# Antibody contacts on a bacterial helix-turn-helix regulator

A phenylalanine projects from a helix of the target, a bacterial helix-turn-helix transcriptional regulator, into a site it shares with several arginines, a lysine, a leucine and some acidic residues. The binder is an antibody Fv, with one heavy-chain and one light-chain variable domain.

Target sequence: MDAFEKVLGRVIAQRRKTVGMSQEAVAFRCKLHPTYISQLERGLKSPTIRVLRLIAEALDTSASELLMAAESEGANRPVDE

Starting design: VH: QVQLVQSGAEVKKPGSSVKVSCKASGGSISNSVISWVRQAPGQGLEYLGEVVPIYDFLNYNKKFKGRVTITADKSTSTAYMELSSLRSEDTAVYYCARSDIIGYGTDGPFEYWGQGTMVTVSS VL: DVVMTQSPLSLPVTLGQPASISCRSSQSRGALIDFIHLNWFQQRPGQSPRRLIYKNSNRDSGVPDRFSGSGSGTDFTLKISRVEAEDVGVYYCMQDHMTRYTFGQGTKLEIK

Backbone model:
Amino acid sequence: MDAFEKVLGRVIAQRRKTVGMSQEAVAFRCKLHPTYISQLERGLKSPTIRVLRLIAEALDTSASELLMAAESEGANRPVDE
Amino acid sequence: QVQLVQSGAEVKKPGSSVKVSCKASGGSISNSVISWVRQAPGQGLEYLGEVVPIYDFLNYNKKFKGRVTITADKSTSTAYMELSSLRSEDTAVYYCARSDIIGYGTDGPFEYWGQGTMVTVSS
Amino acid sequence: DVVMTQSPLSLPVTLGQPASISCRSSQSRGALIDFIHLNWFQQRPGQSPRRLIYKNSNRDSGVPDRFSGSGSGTDFTLKISRVEAEDVGVYYCMQDHMTRYTFGQGTKLEIK
């Protein structure tokens, strides 16, 4: 199993590709360094709650949806089903 | 000096489309944010969308539900806004506006404005 | 959706007197307040809009220092310390929240 930061990074990368944004575009919208977005998607950074909410908002989603997707990738069984 | 020169006034019938151009002088638009804002007669300002050519980034106001298409041609330093399925309510002056990218952001949106293009939609 | 509310909508002012325009955002307190920036635009009669203030309080180049912007979060103010005849026009605030832009209704400034 990958570390949670790697799983979250892949979830973010997938959402970004789904909405059709480059890493540079996400960084521009968030006023963050493009290198940070790259490192975060590769699991090399553990974002603060504030940064995660910022990125989620830039990707037209929520931090809770990103976290839910990351937790679901690490487990095959839904918590309440 | 940065100047934005827009195409001339247009009269259109309902159901047709209009495409307004915005040409930047004094430099490339590659490192710029080019935005579109409209103003109906006697009304306030309404954001339509923008393009950031260097990042291939497009941002649209969802109110228009895909009726707006924004493009840029870096080689001619010209941006375009196309509004389809025109209605009488689309009668307005259409402005382009520009901000230049500095580092990882801008000094705020809509720094420079074009002269406006009057689009009249009537039967 | 965010609504920007300007007050007053009509502002008659005597030449040489101060003027103040308020702008309030309906943005919820759960939003990323640090990434909410307010901009002010002036539109003189028959002209394109002109940006006066960006990022709450920064004056654009060529804007007289009698114009000042203040505020943060959801409450913002544009002040003109002494109104001149050239200041006649409509003033718009605009919230920038991560490239999501919402204009206020405008405030018409007139000399009485």

All structures and binding effects described here are computed predictions, and nothing has been measured. Numbering runs sequentially along each chain. Each step makes one or two mutations in the template, meaning the best design so far, and is compared with it.

## Light-chain CDR3 and nearby charges

What happens when light-chain K55Q in CDR2 and R100Y in CDR3 remove two positive charges? The pair ranks lower, and the template stays. Light-chain K55 lies near target K31 and light-chain R100 near target R29, both potentially repulsive pairings. However, R100 also forms a salt bridge with target D60 and hydrogen bonds to the backbone of target E57. Losing those bonds may outweigh any relief, though the variant has no reliable pose and neither mutation is tested alone.

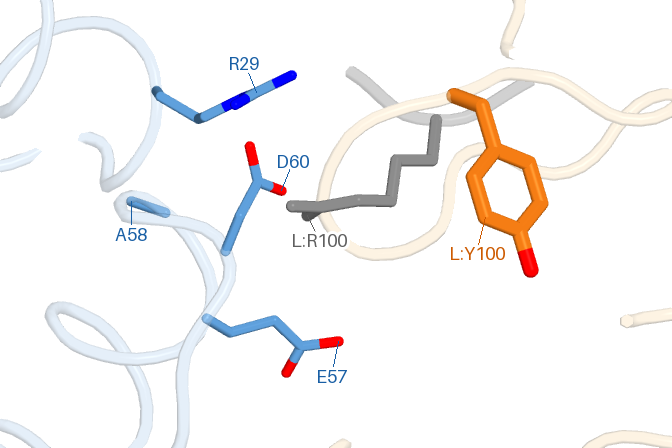
Light-chain R100Y is overlaid on the template pose near target R29, E57 and D60, with the old side chain gray, the new one orange and target residues blue. Each close-up shows one of several predicted models, with close polar atoms joined by dashes; the text goes by what most predictions agree on, which may be fewer bonds.

How does light-chain M98I, an exchange of hydrophobic residues in CDR3, fare? It ranks far lower and is dropped. The methionine rests against target R29, C30, L54, E57 and A58, whereas the isoleucine variant cannot be placed with confidence. Isoleucine branches right beside the backbone, and that shape may fit poorly here.

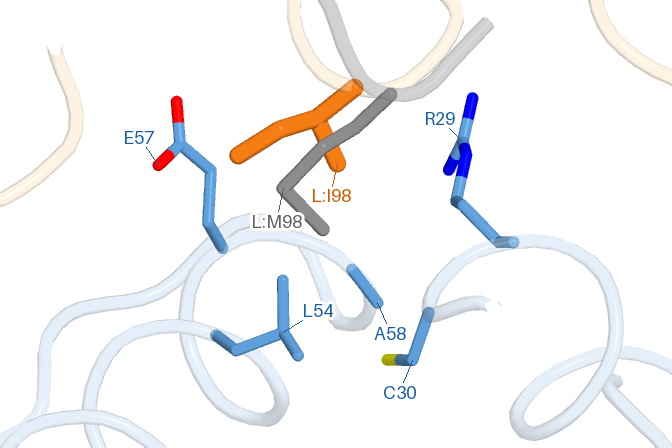
Light-chain M98I is laid onto the template pose beside target R29, C30, L54, E57 and A58.

What about light-chain M98L together with heavy-chain T106M, one in each CDR3? This combination ranks higher and becomes the template. The leucine covers less than the methionine it replaces, settling on target L54 and E57, while heavy-chain position 106 meets target F28 both before and after. Leucine branches farther out than isoleucine and may fit more easily, but either mutation could supply the gain.

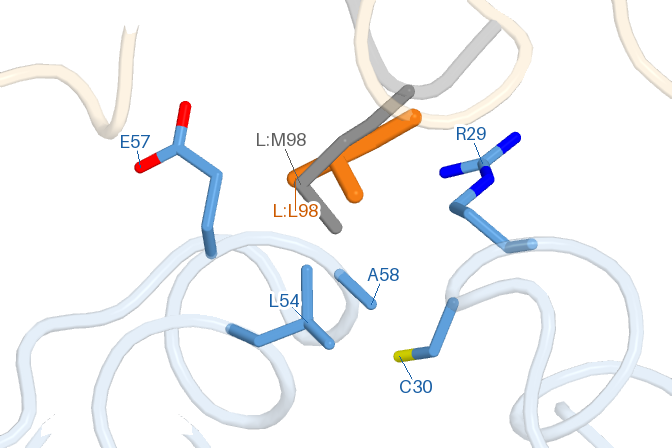
Light-chain M98L appears with target R29, C30, L54, E57 and A58.

What does light-chain D34G do in CDR1? It sends the design far lower in the ranking and is discarded. The aspartate forms a salt bridge with target R50, and with glycine no dependable pose emerges. The missing charge pair is a likely cause, perhaps compounded by a looser loop.

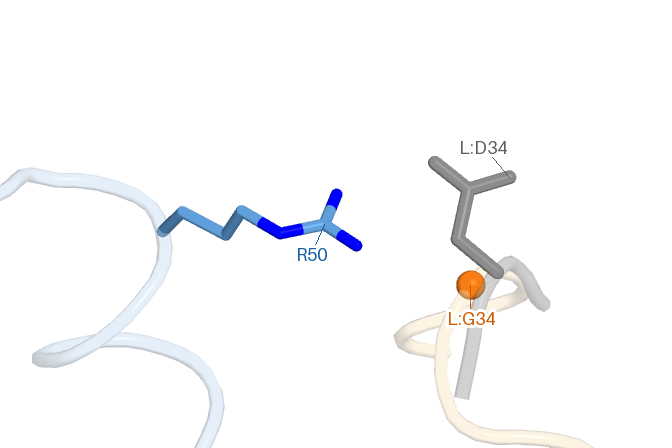
Light-chain D34G is superimposed on the template pose next to target R50.

How do light-chain R29K in CDR1 and H97Y in CDR3 compare with the template? Together they rank higher, and both carry forward. The histidine only grazes target E57, whereas the tyrosine lies against it and makes a hydrogen bond. Light-chain position 29 has no lasting target contact with either side chain. The tyrosine is thus the more plausible contributor, although this step does not isolate it.

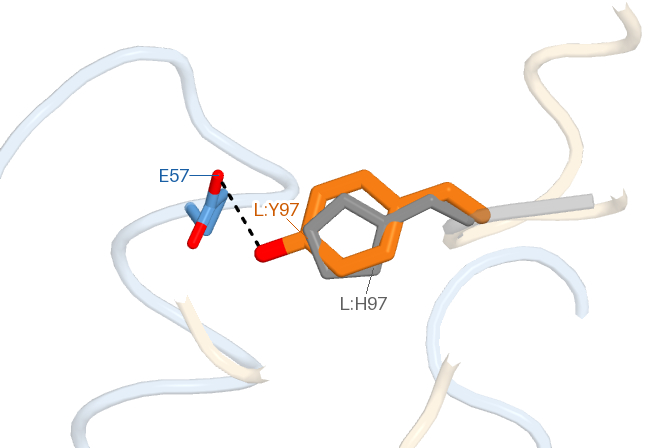
Light-chain H97Y is shown with target E57.

## Around target R29 and K31

Where do heavy-chain N59Q in CDR2 and light-chain L98H in CDR3 place the design? It ranks far lower, so neither is kept. The glutamine preserves the hydrogen bond to target R29. The leucine, which in this template touches target R29, L54 and E57, gives way to a histidine that touches and hydrogen bonds to E57 alone. Light-chain H37 also loses contact with target K31, and light-chain T99 loses its packing on target F28 and its bond to target R29. A polar ring at position 98 may unsettle its neighbours, though the glutamine could share responsibility.

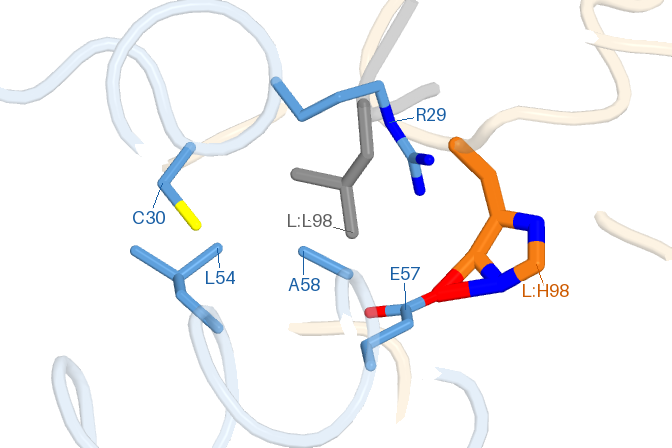
Light-chain L98H is drawn among target R29, C30, L54, E57 and A58.

What follows from putting two aromatics into CDR3 with light-chain D96Y and T99W? The result ranks far lower and is set aside. In the template, light-chain D96 forms a salt bridge with target K31, while light-chain T99 contacts target F28 and R29 and hydrogen bonds to the latter. The variant's placement is uncertain. Large rings probably sacrifice these polar bonds and crowd the loop.

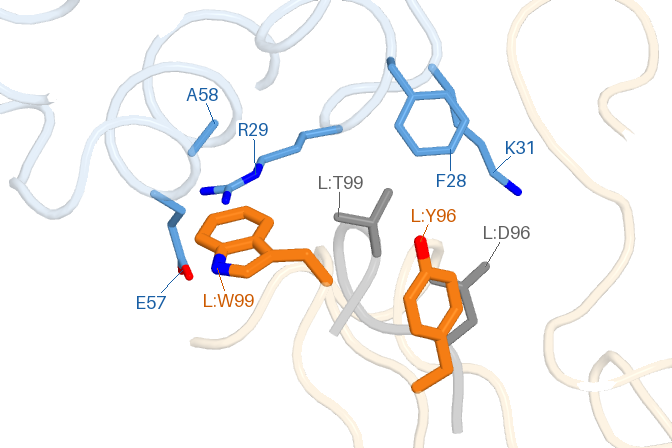
Light-chain T99W and D96Y are shown with target F28, R29, K31, E57 and A58.

## Heavy-chain loops and light-chain CDR1

Does heavy-chain G105T, which adds a side chain in CDR3, change the standing? Yes, it ranks higher and joins the template. Neither glycine nor threonine holds a steady contact with the target, so contacts do not explain the gain. Threonine may restrict the loop to a more suitable shape.

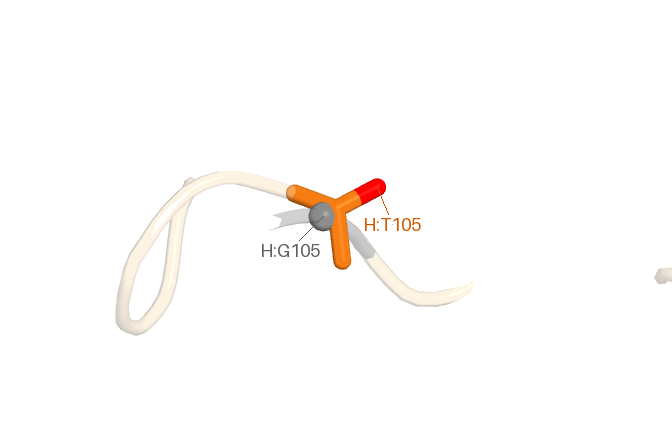
Heavy-chain G105T is shown with no target residue near enough to draw.

What if heavy-chain M106T restores the starting threonine while light-chain F35N alters CDR1? The pair ranks higher and is adopted. The phenylalanine lies against target R50 and L54; the asparagine keeps the L54 contact and hydrogen bonds to R50. Meanwhile, heavy-chain position 106 now only brushes target F28, heavy-chain I101 loses its packing on that ring, and light-chain L98 loses a backbone hydrogen bond to target R29. A smaller polar residue beside target R50 may offset these losses, but the two mutations' effects cannot be separated.

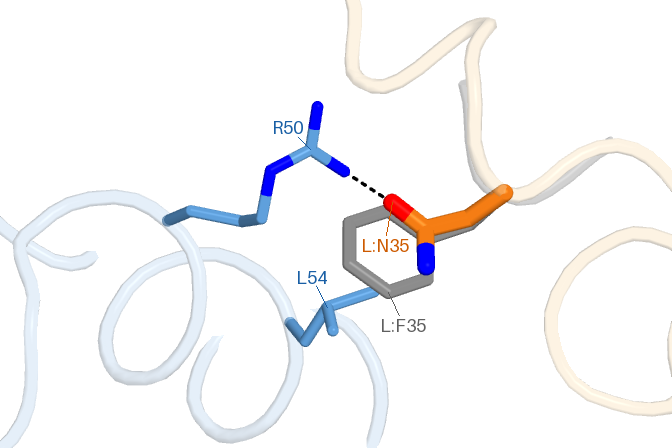
Light-chain F35N appears beside target R50 and L54.

What comes of adding a hydroxyl in CDR2 through heavy-chain F57Y? The design ranks about level, and the template keeps phenylalanine. That ring contacts target M21, A25, F28 and R29. Tyrosine retains the packing on A25 and F28 and hydrogen bonds to target R29, but heavy-chain N59 and light-chain T99 lose their bonds to that arginine. The new bond seems to substitute for existing ones without a net benefit.

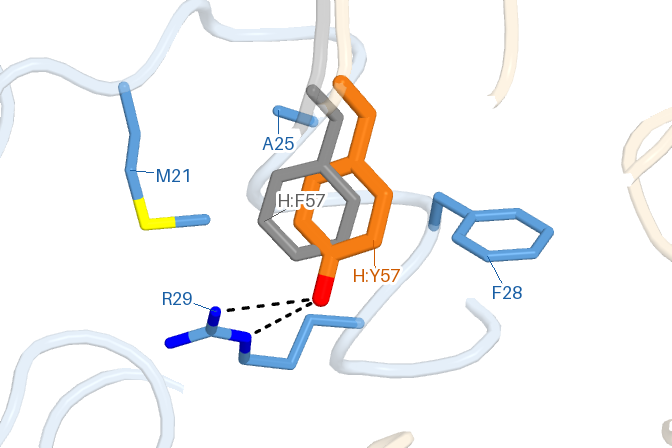
Heavy-chain F57Y is drawn with target M21, A25, F28 and R29.

How does the design respond to heavy-chain Y104N in CDR3? It ranks lower, and the tyrosine stays. The ring spans target L32, H33 and P34, whereas asparagine reaches only P34. The shorter side chain probably covers too little of this patch.

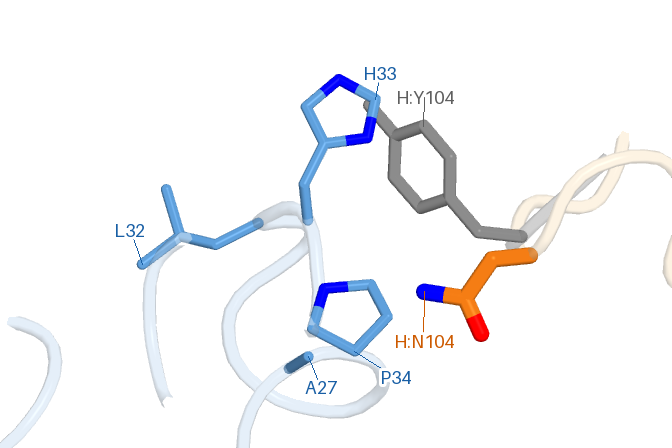
Heavy-chain Y104N is shown near target L32, H33 and P34.

## The target helix bearing R50 and L54

What is the effect of light-chain D34Y in CDR1? This mutation ranks far lower and is not retained. Tyrosine cannot reproduce the salt bridge to target R50, and the variant finds no convincing pose. Since both tiny glycine and bulky tyrosine do badly here, the loss of negative charge is the simplest shared explanation.

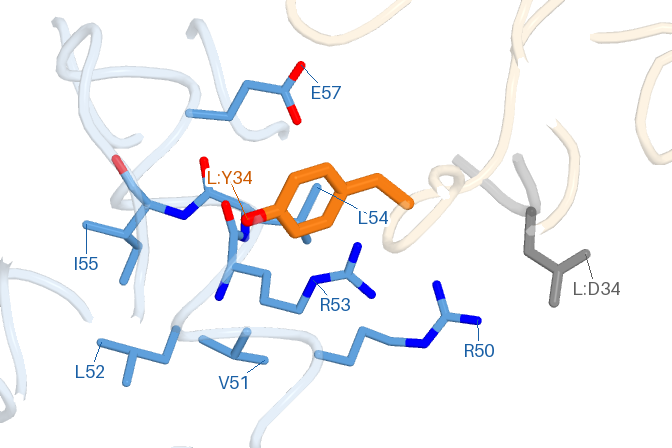
Light-chain D34Y is overlaid on the template pose near target R50, R53, L54 and E57.

How do light-chain L32E in CDR1 and R100N in CDR3 fare together? They rank lower, leaving the template unchanged. The leucine lies along target R50, R53 and L54, but glutamate makes no stable contact despite the nearby arginines. The asparagine only skims target R29, giving up the links to target E57 and D60.

Elsewhere, light-chain Y97 gains contact with target L54 as light-chain N35 loses it. Light-chain L98 gains a backbone bond to target R29 as heavy-chain N59 loses its own bond there, and light-chain G30 no longer bonds to target R53. Charge changes that look complementary apparently fail to repay the lost packing and bonds.

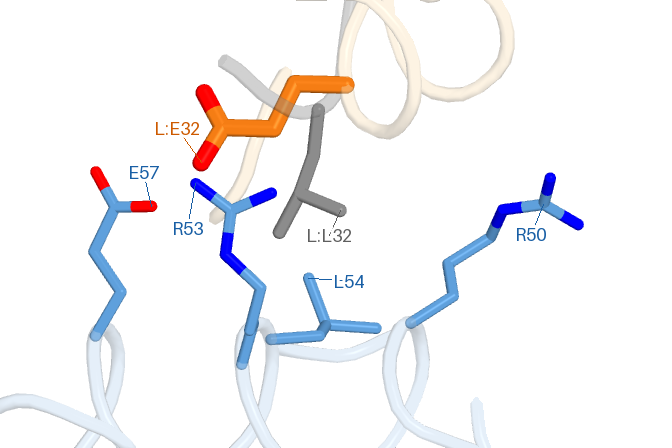
Light-chain L32E appears with target R50, R53, L54 and E57.

Where does light-chain N35T, a swap of small polar residues in CDR1, land? Its rank is essentially unchanged, so asparagine remains. Threonine keeps the contact with target L54 but lacks the hydrogen bond to target R50. That bond therefore seems dispensable, and modest size or general polarity may matter more.

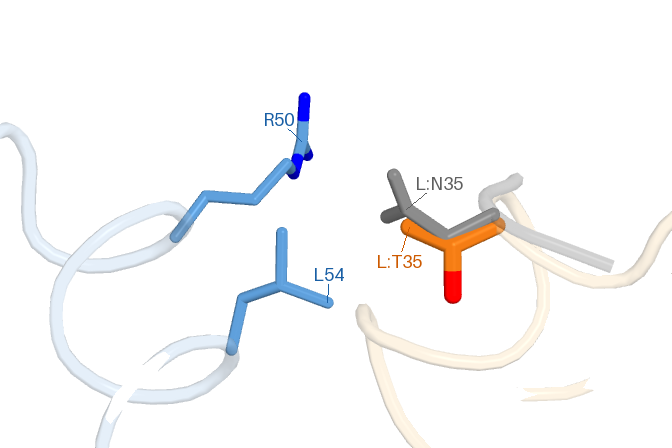
Light-chain N35T is drawn beside target R50 and L54.

## The surfaces facing the CDR3 loops

What happens when light-chain L98E brings an acid into CDR3? The variant ranks far lower and is dropped. Leucine touches target R29, L54 and E57, while the glutamate version has no trustworthy pose. Although target R29 offers an opposite charge, an acid is probably costly beside hydrophobic L54 and acidic E57.

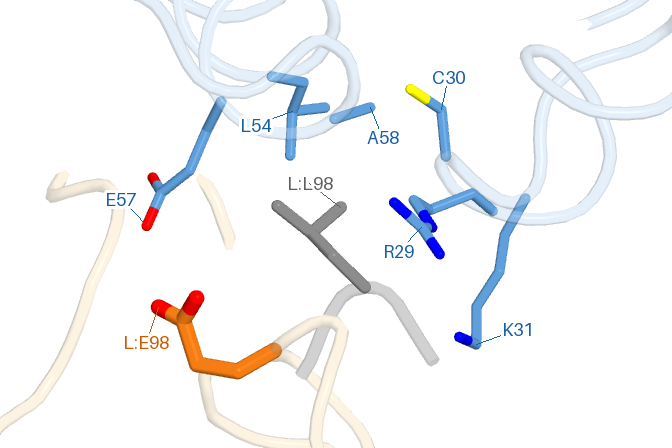
Light-chain L98E is laid onto the template pose among target R29, C30, K31, L54, E57 and A58.

What do heavy-chain Y104R in CDR3 and light-chain A31V in CDR1 produce? The design ranks far lower, and neither mutation carries forward. Arginine keeps the contacts with target H33 and P34 but misses target L32, and heavy-chain V52 loses contact with target F28. The alanine grazes target R53, and the valine only adds a glancing touch on target E57. As with asparagine, incomplete coverage from heavy-chain position 104 may hurt, although the valine's share is unknown.

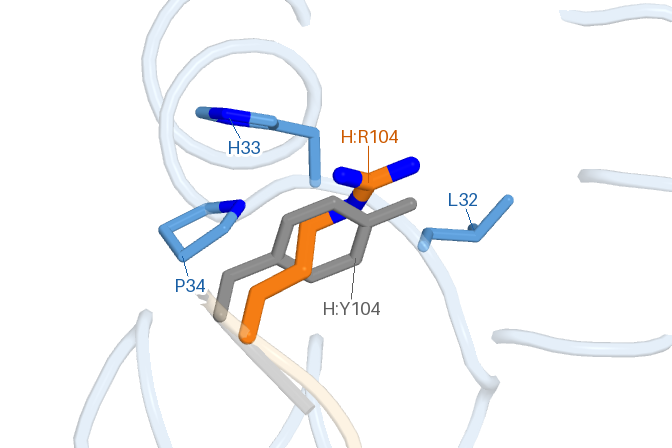
Heavy-chain Y104R is shown with target L32, H33 and P34.

How does an aromatic ring introduced by light-chain L98Y compare? It ranks far lower, so leucine stays. Tyrosine keeps the contacts with target R29 and L54 and trades target E57 for C30. Light-chain N35 loses its contact with target L54, while heavy-chain I101 regains target F28. The contacts alone do not explain so large a drop, but the ring may be too bulky for this space.

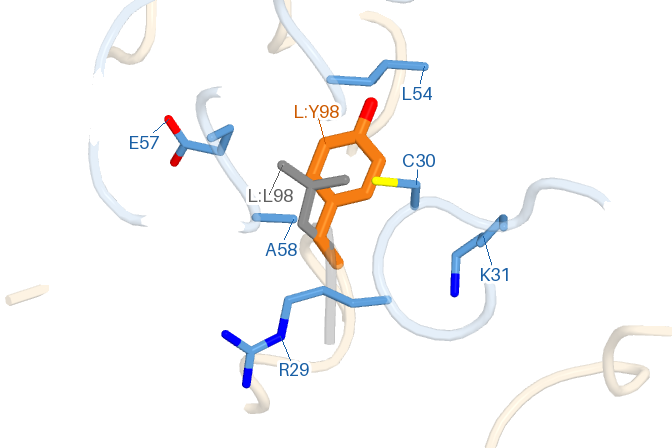
Light-chain L98Y is drawn among target R29, C30, K31, L54, E57 and A58.

## The whole interface

The best design overall combines heavy-chain G105T with light-chain R29K, F35N, H97Y and M98L, and heavy-chain position 106 is back to threonine. It ranks far higher than the start, and its interface is predicted with confidence.

Final design: VH: QVQLVQSGAEVKKPGSSVKVSCKASGGSISNSVISWVRQAPGQGLEYLGEVVPIYDFLNYNKKFKGRVTITADKSTSTAYMELSSLRSEDTAVYYCARSDIIGYTTDGPFEYWGQGTMVTVSS VL: DVVMTQSPLSLPVTLGQPASISCRSSQSKGALIDNIHLNWFQQRPGQSPRRLIYKNSNRDSGVPDRFSGSGSGTDFTLKISRVEAEDVGVYYCMQDYLTRYTFGQGTKLEIK

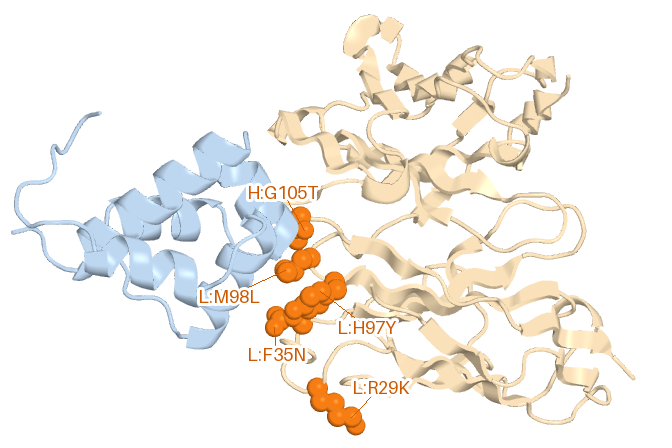
The final complex shows the target in pale blue and the binder in pale orange, with side chains that differ from the start as orange spheres.

On the heavy-chain side, the predictions favor hydrophobic and aromatic residues around target F28, supplied by V33, V52, Y55 and F57, with N59 bonding to target R29. They also favor a broad tyrosine ring at heavy-chain 104 to cover target L32 through P34, and threonine over glycine at 105.

On the light-chain side, they favor keeping the charge pairs: D34 with target R50 most clearly and, on the evidence of paired mutations, D96 with target K31 and R100 with target D60. The preferred light chain also has leucine at 32, a small polar residue at 35, tyrosine at 97 against target E57, and threonine at 99 bonding to target R29.

Light-chain 98 is especially selective, with leucine in the best design and methionine workable. The predictions argue against isoleucine, acids or rings there, and against giving up existing packing or salt bridges merely to improve the apparent charge match.